Edits to a minibinder against a cyanobacterial RES domain protein

The starting design was a 66-residue, three-helix minibinder set against a RES domain-containing protein from Cyanophyceae.

Target: MSLTVWRISHKKYTNIALIGEGYNCGRGRWNSKGTALIYTSATLSLATLETLVYMEIENFSNIFVSISIKIPDSFYIQQVDESLLPHNWRDTPPTEALASIGDKWFTSQTTVVLKVPSAIIPQEYNYLINPLHPDFEKISITPPQPFILDRSIKSINKNLFTKL

Starting design: SPFAGMSIFDDYEAAVDARVERYDVRKRAEKTGSEADRAEEARLSRIIDELDRELAKHGAPGLLNQ

A model of the two together, with the target as the first chain:
């Protein structure tokens, strides 16, 4: 059996990000520039929220794909405890302390996956994957699927404000 | 800002395009050893770094990594 995690990606970038040649990513919340990690979320809905916070829904025209990634249940997944993070760990822009945590985990090669709290929904989790870890070849990446966001999401807010 | 008048989404699109172009240039440079291609790869890397800094200002440093 396996744990399924989710990534939303621009369709132009997906092949580069997933096939080992595009892992040279810029700085993220949990990595310094040059530390190549794959960021995934516990659910497709969390992945959607993490993408949506930065863009208008009208810009979601057919440019994104969803990718499910299957992590074997036999893997030990190291976890970052939120209670041990600095108070400002959710700040924008991200603190360097978090990048240091991710960089040290990446370099240590102790596990292929790191479970971290989401800065958007801190009761939920994102999963960082080290594509350079020897066990990465045991992780299954499903072919990307078109990501389609229902247009009714825009109407929900409109209906709430226009009902009277 | 050198990106005044651009939305976060415009910066994101530009960052995607620059990374795709850099990948293509890098693969070509690996095959040919071209100094021009190495220089172009470096130019695109500077553009990507600048765009990533702009995205990070708005809390989007992991948008391409999310």
């Amino acid at each position: 059996m396996s744990l399924t995690v989710w990534r939303i990606s621009h369709k132009k970038y997906t092949n580069i990000a997933l096939i080992g040649e595009g892992y040279n990513c810029g700085r993220g919340r949990w990595n310094s520039k040059g530390t190549a990690l794959i960021y995934t979320s516990a659910t497709l809905s969390l992945a959607t929220l993490e993408t949506l916070v930065y863009m208008e829904i009208e810009n979601f025209s057919n440019i994104f794909v969803s990718i499910s990634i299957k992590i074997p249940d036999s893997f030990y997944i190291q976890q970052v405890d939120e209670s041990l993070l600095p108070h400002n760990w959710r700040d924008t822009p991200p603190t360097e302390a978090l990048a240091s945590i991710g960089d040290k985990w990446f370099t240590s090669q102790t596990t292929v996956v790191l479970k971290v709290p989401s800065a958007i929904i801190p009761q939920e989790y994102n999963y960082l994957i080290n594509p350079l870890h020897p066990d990465f070849e045991k992780i299954s990446i499903t072919p990307p699927q078109p990501f389609i966001l229902d247009r009714s999401i825009k109407s929900i807010n409109k209906n709430l404000f226009t009902k009277l | 800002s050198p990106f005044a008048g651009m939305s976060i989404f415009d910066d994101y699109e530009a960052a995607v395009d620059a990374r795709v172009e850099r990948y293509d240039v890098r693969k070509r440079a690996e095959k040919t050893g071209s100094e021009a291609d190495r220089a172009e790869e470096a130019r695109l890397s500077r553009i990507i770094d600048e765009l990533d800094r702009e995205l990070a200002k708005h809390g989007a440093p992991g948008l391409l990594n999310q």

Helix 1 ran from a hydrophobic patch on the target (Met55, Ile63, Phe64) past target His10 and Lys12 to Glu21. Helix 2 formed a salt bridge with target Lys33, and helix 3 lay against target Tyr54, Tyr39 and Arg7. All structures and binding effects here were computed, and none was measured.

1. The first step changed binder phenylalanine 9 to leucine, arginine 19 to methionine and alanine 60 to valine. Phe9 had touched target Met55, Asn59 and Ile63, while the others touched target Tyr13 and Tyr54, respectively. The model suggested that affinity stayed about where it was, so the starting design was retained. Leu9 only grazed its patch, but Met19 and Val60 kept their partners, which perhaps sufficed.

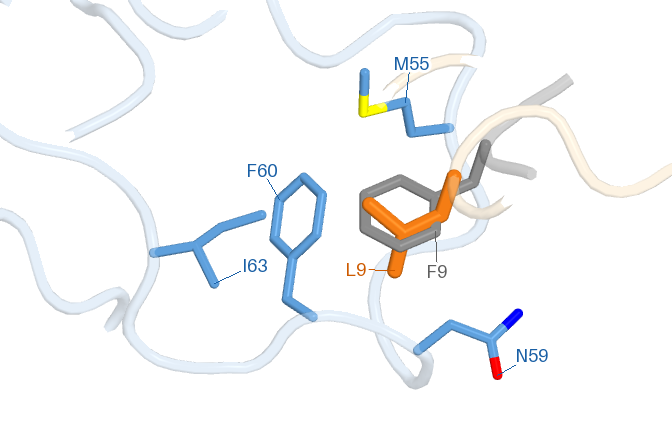
Phenylalanine 9 to leucine, with the old side chain gray, the new one orange, and target Met55, Asn59 and Ile63 blue. Dashes in these pictures mark polar contacts in a single prediction; some don't hold up in repeat predictions, and the text doesn't count them.

2. Arginine 19 went to leucine, lysine 57 to serine and asparagine 65 to threonine. Lys57 had grazed target Thr92, and Asn65 had hydrogen-bonded to target Arg7, Gly26 and Tyr39. Predicted affinity was essentially unaltered. Thr65 bonded to the backbone of target Arg27 and rested against Tyr39, a plausibly even trade.

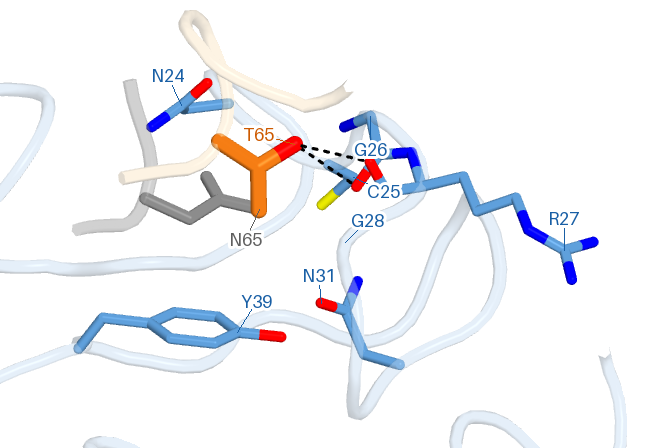
Asparagine 65 to threonine, near target Arg27 and Tyr39.

3. Tyrosine 12 went to valine and valine 16 to histidine. Both had touched target His10, with Tyr12 also covering target Met55 and Phe64. The modelled interface was greatly weakened, and no reliable pose emerged. Lost aromatic packing, crowding by histidine, or both could have been responsible.

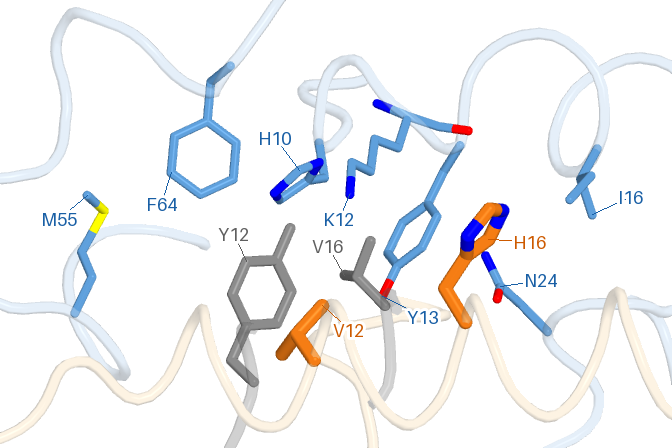
Tyrosine 12 to valine and valine 16 to histidine, near target His10, Lys12 and Phe64.

4. Arginine 26 went to methionine, lysine 27 to leucine and asparagine 65 to leucine. Arg26 had brushed target Glu21, the salt-bridge partner of binder Lys27. Relative to the best design so far, predicted complex formation seemed unaffected. The binder shifted and neither leucine held a contact, but Met26 and Arg22 met target Tyr23, possibly compensating.

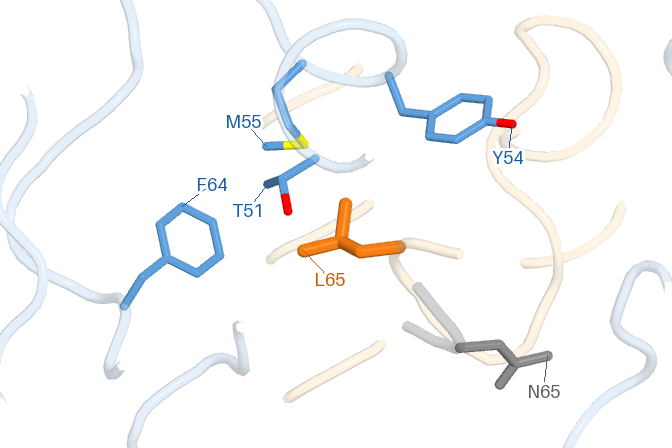
Asparagine 65 to leucine, with target Thr51, Tyr54 and Met55.

5. Glutamate 13 went to aspartate, tyrosine 23 to histidine and alanine 60 to valine. Glu13 had bonded to target His10, and binder Tyr23 had rested on target Ile16 and Glu21. The prediction marked this as probably a neutral change. Asp13 kept its bond, and His23 bonded to target Glu21 and Tyr23, suggesting that similar side chains could fill these roles.

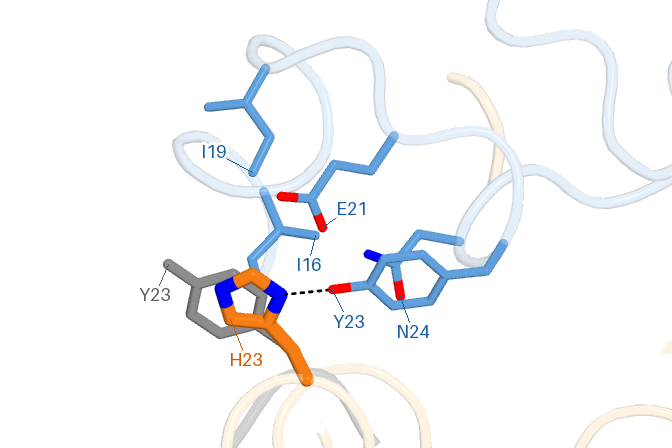
Tyrosine 23 to histidine, near target Ile16, Glu21 and Tyr23.

6. Aspartate 49 went to glutamate, alanine 56 to glutamate and lysine 57 to alanine. Asp49 had paired with target Lys33, while the others hardly reached the target. The model left affinity roughly unchanged. The salt bridge faded as binder Arg19 bonded to the backbone of target Asn24, so it was probably dispensable or offset.

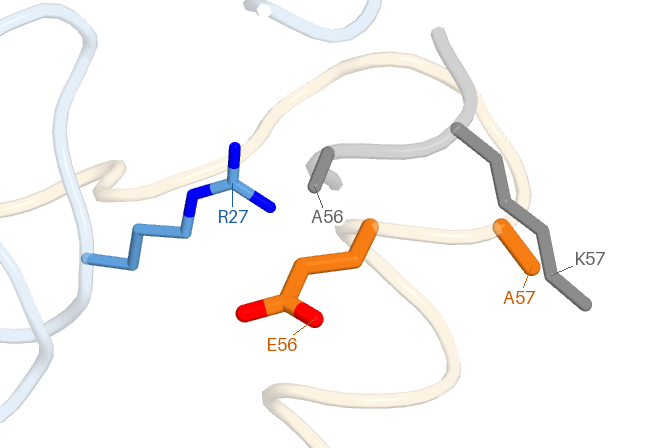
Alanine 56 to glutamate and lysine 57 to alanine, near target Arg27.

7. Arginine 22 went to aspartate and asparagine 65 to isoleucine. Arg22 had bonded to the backbone of target Asn24, and Asn65 had sat against target Cys25 and Tyr39. Predicted affinity improved, and both edits were carried forward. Asp22 hydrogen-bonded to target Asn24, and Ile65 lay against target Tyr39. A short acceptor may have suited the amide, and a hydrocarbon the ring, though neither edit was tried alone.

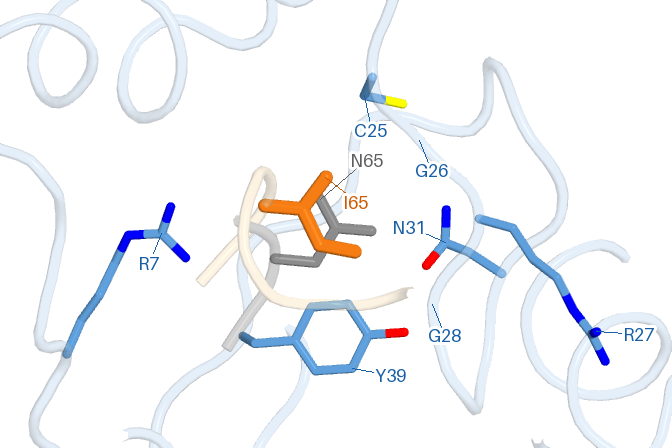
Asparagine 65 to isoleucine, near target Arg7 and Tyr39.

8. Aspartate 22 went to glutamine, arginine 26 to tryptophan and glutamate 30 to leucine. Asp22 had engaged target Asn24, and the others target Tyr23. In the model, the interface remained about as strong. Gln22 and Trp26 both met target Tyr23 while Leu30 lost contact, so gains apparently balanced losses.

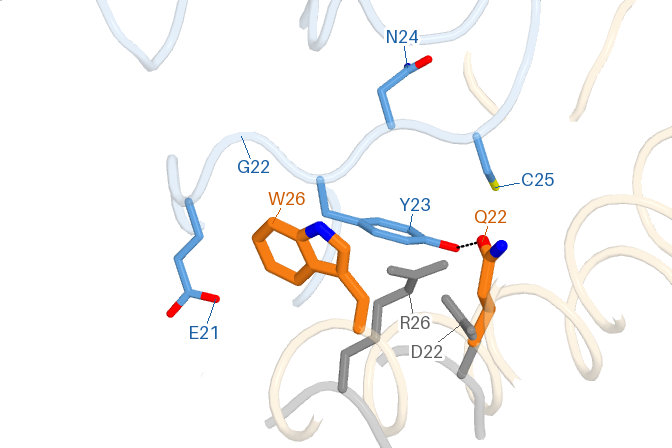
Arginine 26 to tryptophan and aspartate 22 to glutamine, near target Tyr23 and Asn24.

9. Arginine 19 went to leucine, alanine 60 to leucine and isoleucine 65 to phenylalanine. They had leaned on target Tyr13, Tyr54 and Tyr39, respectively. Compared with the best design so far, the edits were predicted to disfavor complex formation. The binder moved, Phe65 left target Tyr39, and Asp22 switched from target Asn24 to Tyr23. The new ring may have been too bulky for its site.

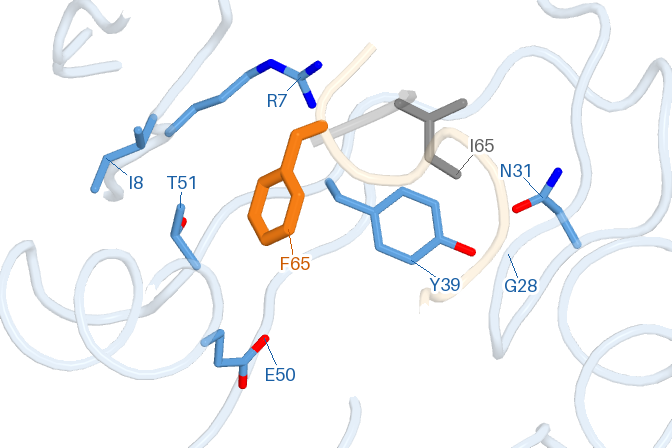
Isoleucine 65 to phenylalanine, near target Arg7 and Tyr39.

10. Aspartate 11 went to leucine, aspartate 24 to tyrosine and arginine 38 to isoleucine. None had made lasting contact with the target. The prediction was of a probably better binder, and all three edits were kept. The new residues also stayed clear, although binder Tyr12 gained target Ile63 and binder Arg19 engaged target Asn24 further. Direct contacts did not explain the gain; replacing aspartates, which are poor helix formers, may have steadied helix 1.

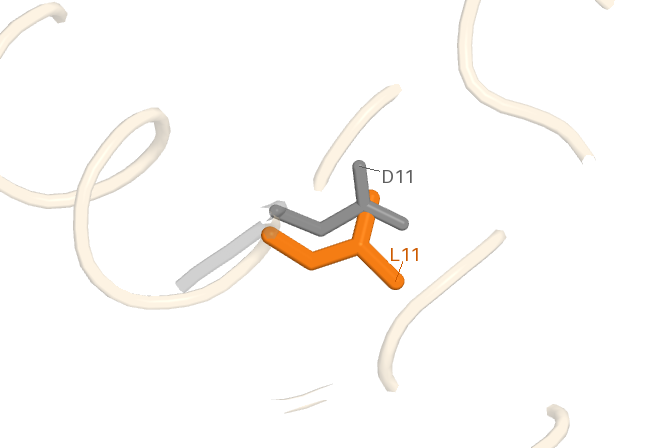
Aspartate 11 to leucine, with no target residue near enough to draw.

11. Tyrosine 12 went to tryptophan, aspartate 17 to asparagine and glycine 59 to glutamate. Tyr12 had covered the hydrophobic patch, Asp17 had paired with target Lys12, and Gly59 had skimmed target Tyr54. The model suggested far lower affinity and could not place the binder with confidence. An oversized ring, a lost charge or a strained loop could each have contributed.

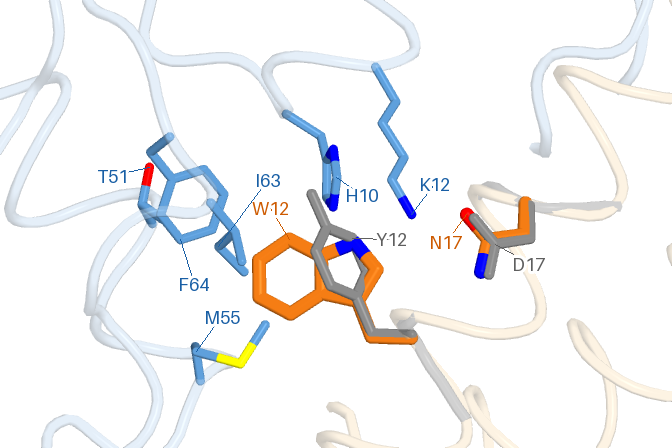
Tyrosine 12 to tryptophan and aspartate 17 to asparagine, overlaid on the earlier pose near target His10, Lys12 and Met55.

12. Glutamate 13 went to methionine, arginine 19 to lysine and arginine 26 to glycine. Their target partners had included His10, Asn24 and Tyr23, respectively. Predicted affinity was severely compromised. Met13 touched target His10 without a hydrogen bond, Gly26 made no contact, and Lys19 kept part of arginine's role. The missing bond and a helix loosened by glycine were plausible causes.

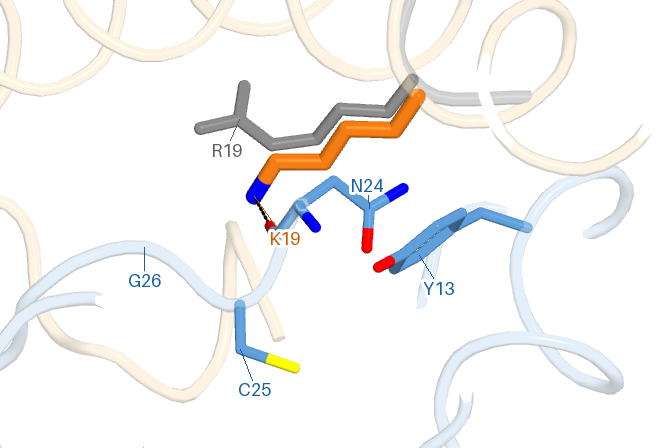
Arginine 19 to lysine, near target Tyr13 and Asn24.

13. Arginine 19 went to histidine, aspartate 22 to valine and glutamine 66 to valine. The first two had bonded to target Asn24, and Gln66 to target Arg7, Gly26 and Asn31. The model indicated a much weaker interface. All those hydrogen bonds disappeared, a likely cost that valine's nonpolar side chain could not make up.

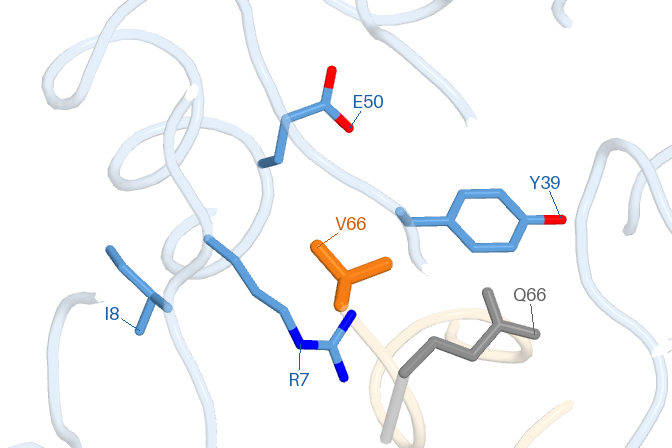
Glutamine 66 to valine, near target Arg7 and Tyr39.

14. Aspartate 52 went to alanine, proline 61 to leucine and glycine 62 to methionine. All had only brushed the target around Gly26 and Arg27. Relative to the best design so far, the edits were predicted to favor complex formation, and they were carried forward. Met62 nestled against target Gly28, Arg29, Tyr39, Tyr54 and Pro94. A flexible hydrophobe among those rings may have helped, but its share was not isolated.

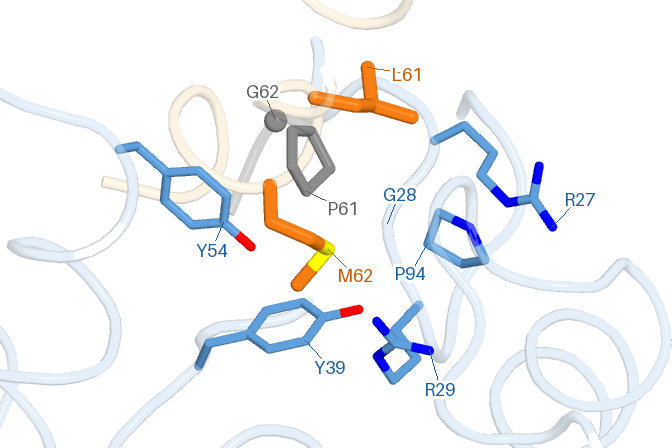
Glycine 62 to methionine and proline 61 to leucine, near target Tyr39, Tyr54 and Pro94.

15. Glutamate 13 went to valine, arginine 26 to glutamine and leucine 63 to histidine. Glu13 had bonded to target His10, and Leu63 had covered target Tyr54 and Met55. The result was computed to be probably a much worse binder. The pose changed, Val13 lost contact, His63 moved to target Tyr39, and Met62 shed much of its packing. Disturbing both a polar and a hydrophobic anchor was the likely reason.

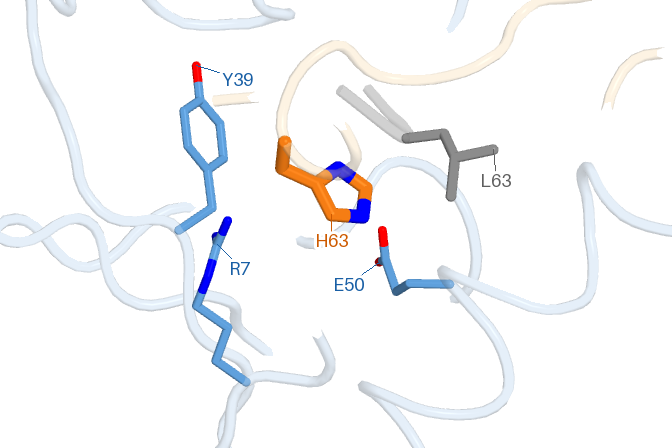
Leucine 63 to histidine, near target Arg7, Tyr39 and Glu50.

16. Phenylalanine 9 went to serine, arginine 19 to valine and glycine 59 to tryptophan. Phe9 had occupied the hydrophobic patch, while the others made only glancing contacts. The model put affinity far lower than before. Ser9 scarcely reached the patch, Trp59 met target Thr92, and binder Ala60 and Met62 lost packing. Serine was probably too small and polar, and tryptophan may have disturbed helix 3.

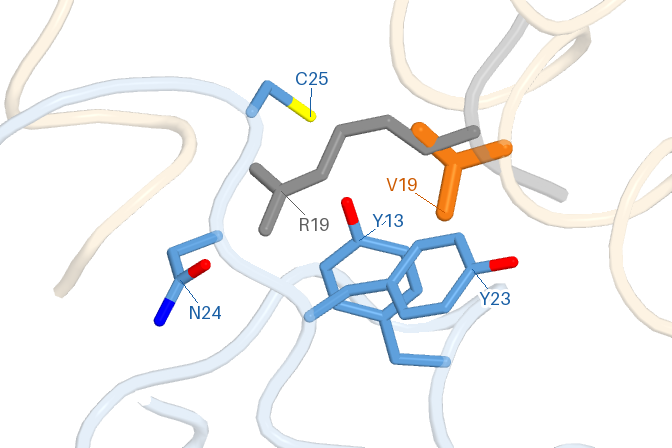
Arginine 19 to valine, near target Tyr13 and Tyr23.

17. Aspartate 22 went to arginine, tyrosine 24 to arginine and methionine 62 to glycine. Only Met62 had been firmly engaged, around target Tyr39 and Tyr54. Predicted affinity was about unaltered, and the edits were not kept. Gly62 gave up that packing, while binder Glu13 gained a salt bridge to target Lys12. Either such gains compensated or methionine mattered less than its contacts implied.

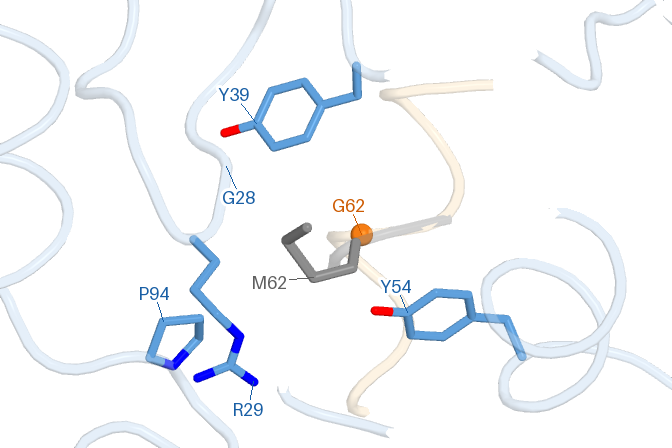
Methionine 62 to glycine, near target Tyr39, Tyr54 and Pro94.

18. Phenylalanine 9 went to tyrosine, isoleucine 48 to leucine and methionine 62 to lysine. Phe9 and Met62 had held their largely nonpolar sites, and Ile48 had no steady partner. In the model, the interface weakened. The binder shifted, Lys62 paired with target Glu50, Tyr9 lost target Met55, and binder Ala60 and Leu63 left target Tyr54. The new salt bridge apparently did not repay the lost packing.

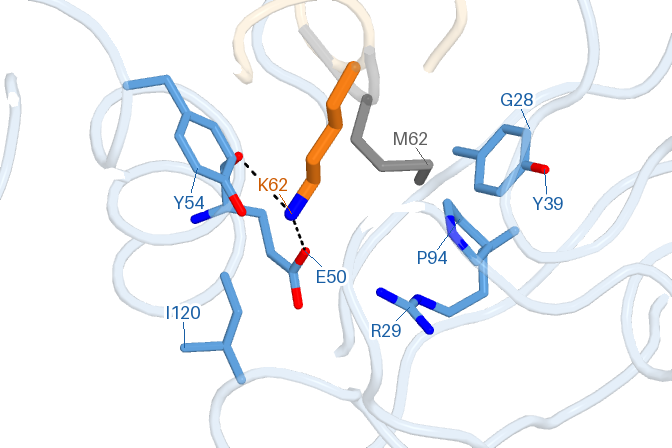
Methionine 62 to lysine, near target Glu50 and Tyr54.

The best design overall came from step 14 and combined the edits of steps 7, 10 and 14. It had a confidently modelled interface and was predicted to bind far better than the start.

Final design: SPFAGMSIFDLYEAAVDARVEDYYVRKRAEKTGSEADIAEEARLSRIIDELARELAKHGALMLLIQ

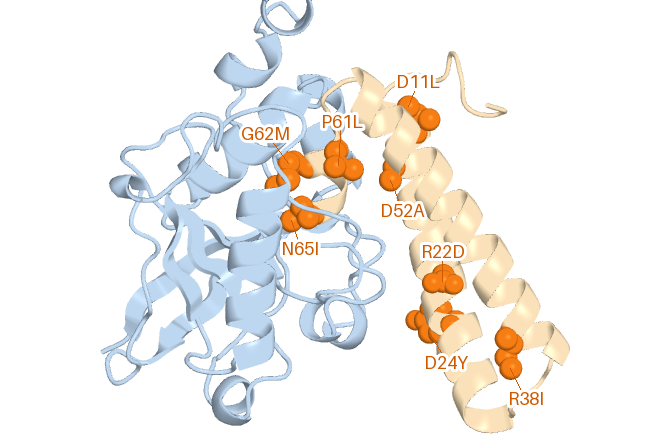
The final complex, with the target pale blue, the binder pale orange and side chains that differ from the start as orange spheres.

On helix 1, the predictions favored aromatic Phe9 and Tyr12 against the target's hydrophobic patch, compact Val16, and acids at 13 and 17 facing target His10 and Lys12. Leucine at 9 and aspartate at 13 were tolerated. At the other end they favored hydrophobic Leu63 and Ile65 against target Tyr54 and Tyr39, followed by polar Gln66. Binder Asp22 and Met62 arrived with gains but appeared replaceable, and the salt bridges from positions 27 and 49 seemed optional. Although edits always came in groups, the predictions argued against resizing binder Tyr12, removing the acid at 13, putting polar residues at 9 or 63, and using lysine at 62, phenylalanine at 65 or valine at 66.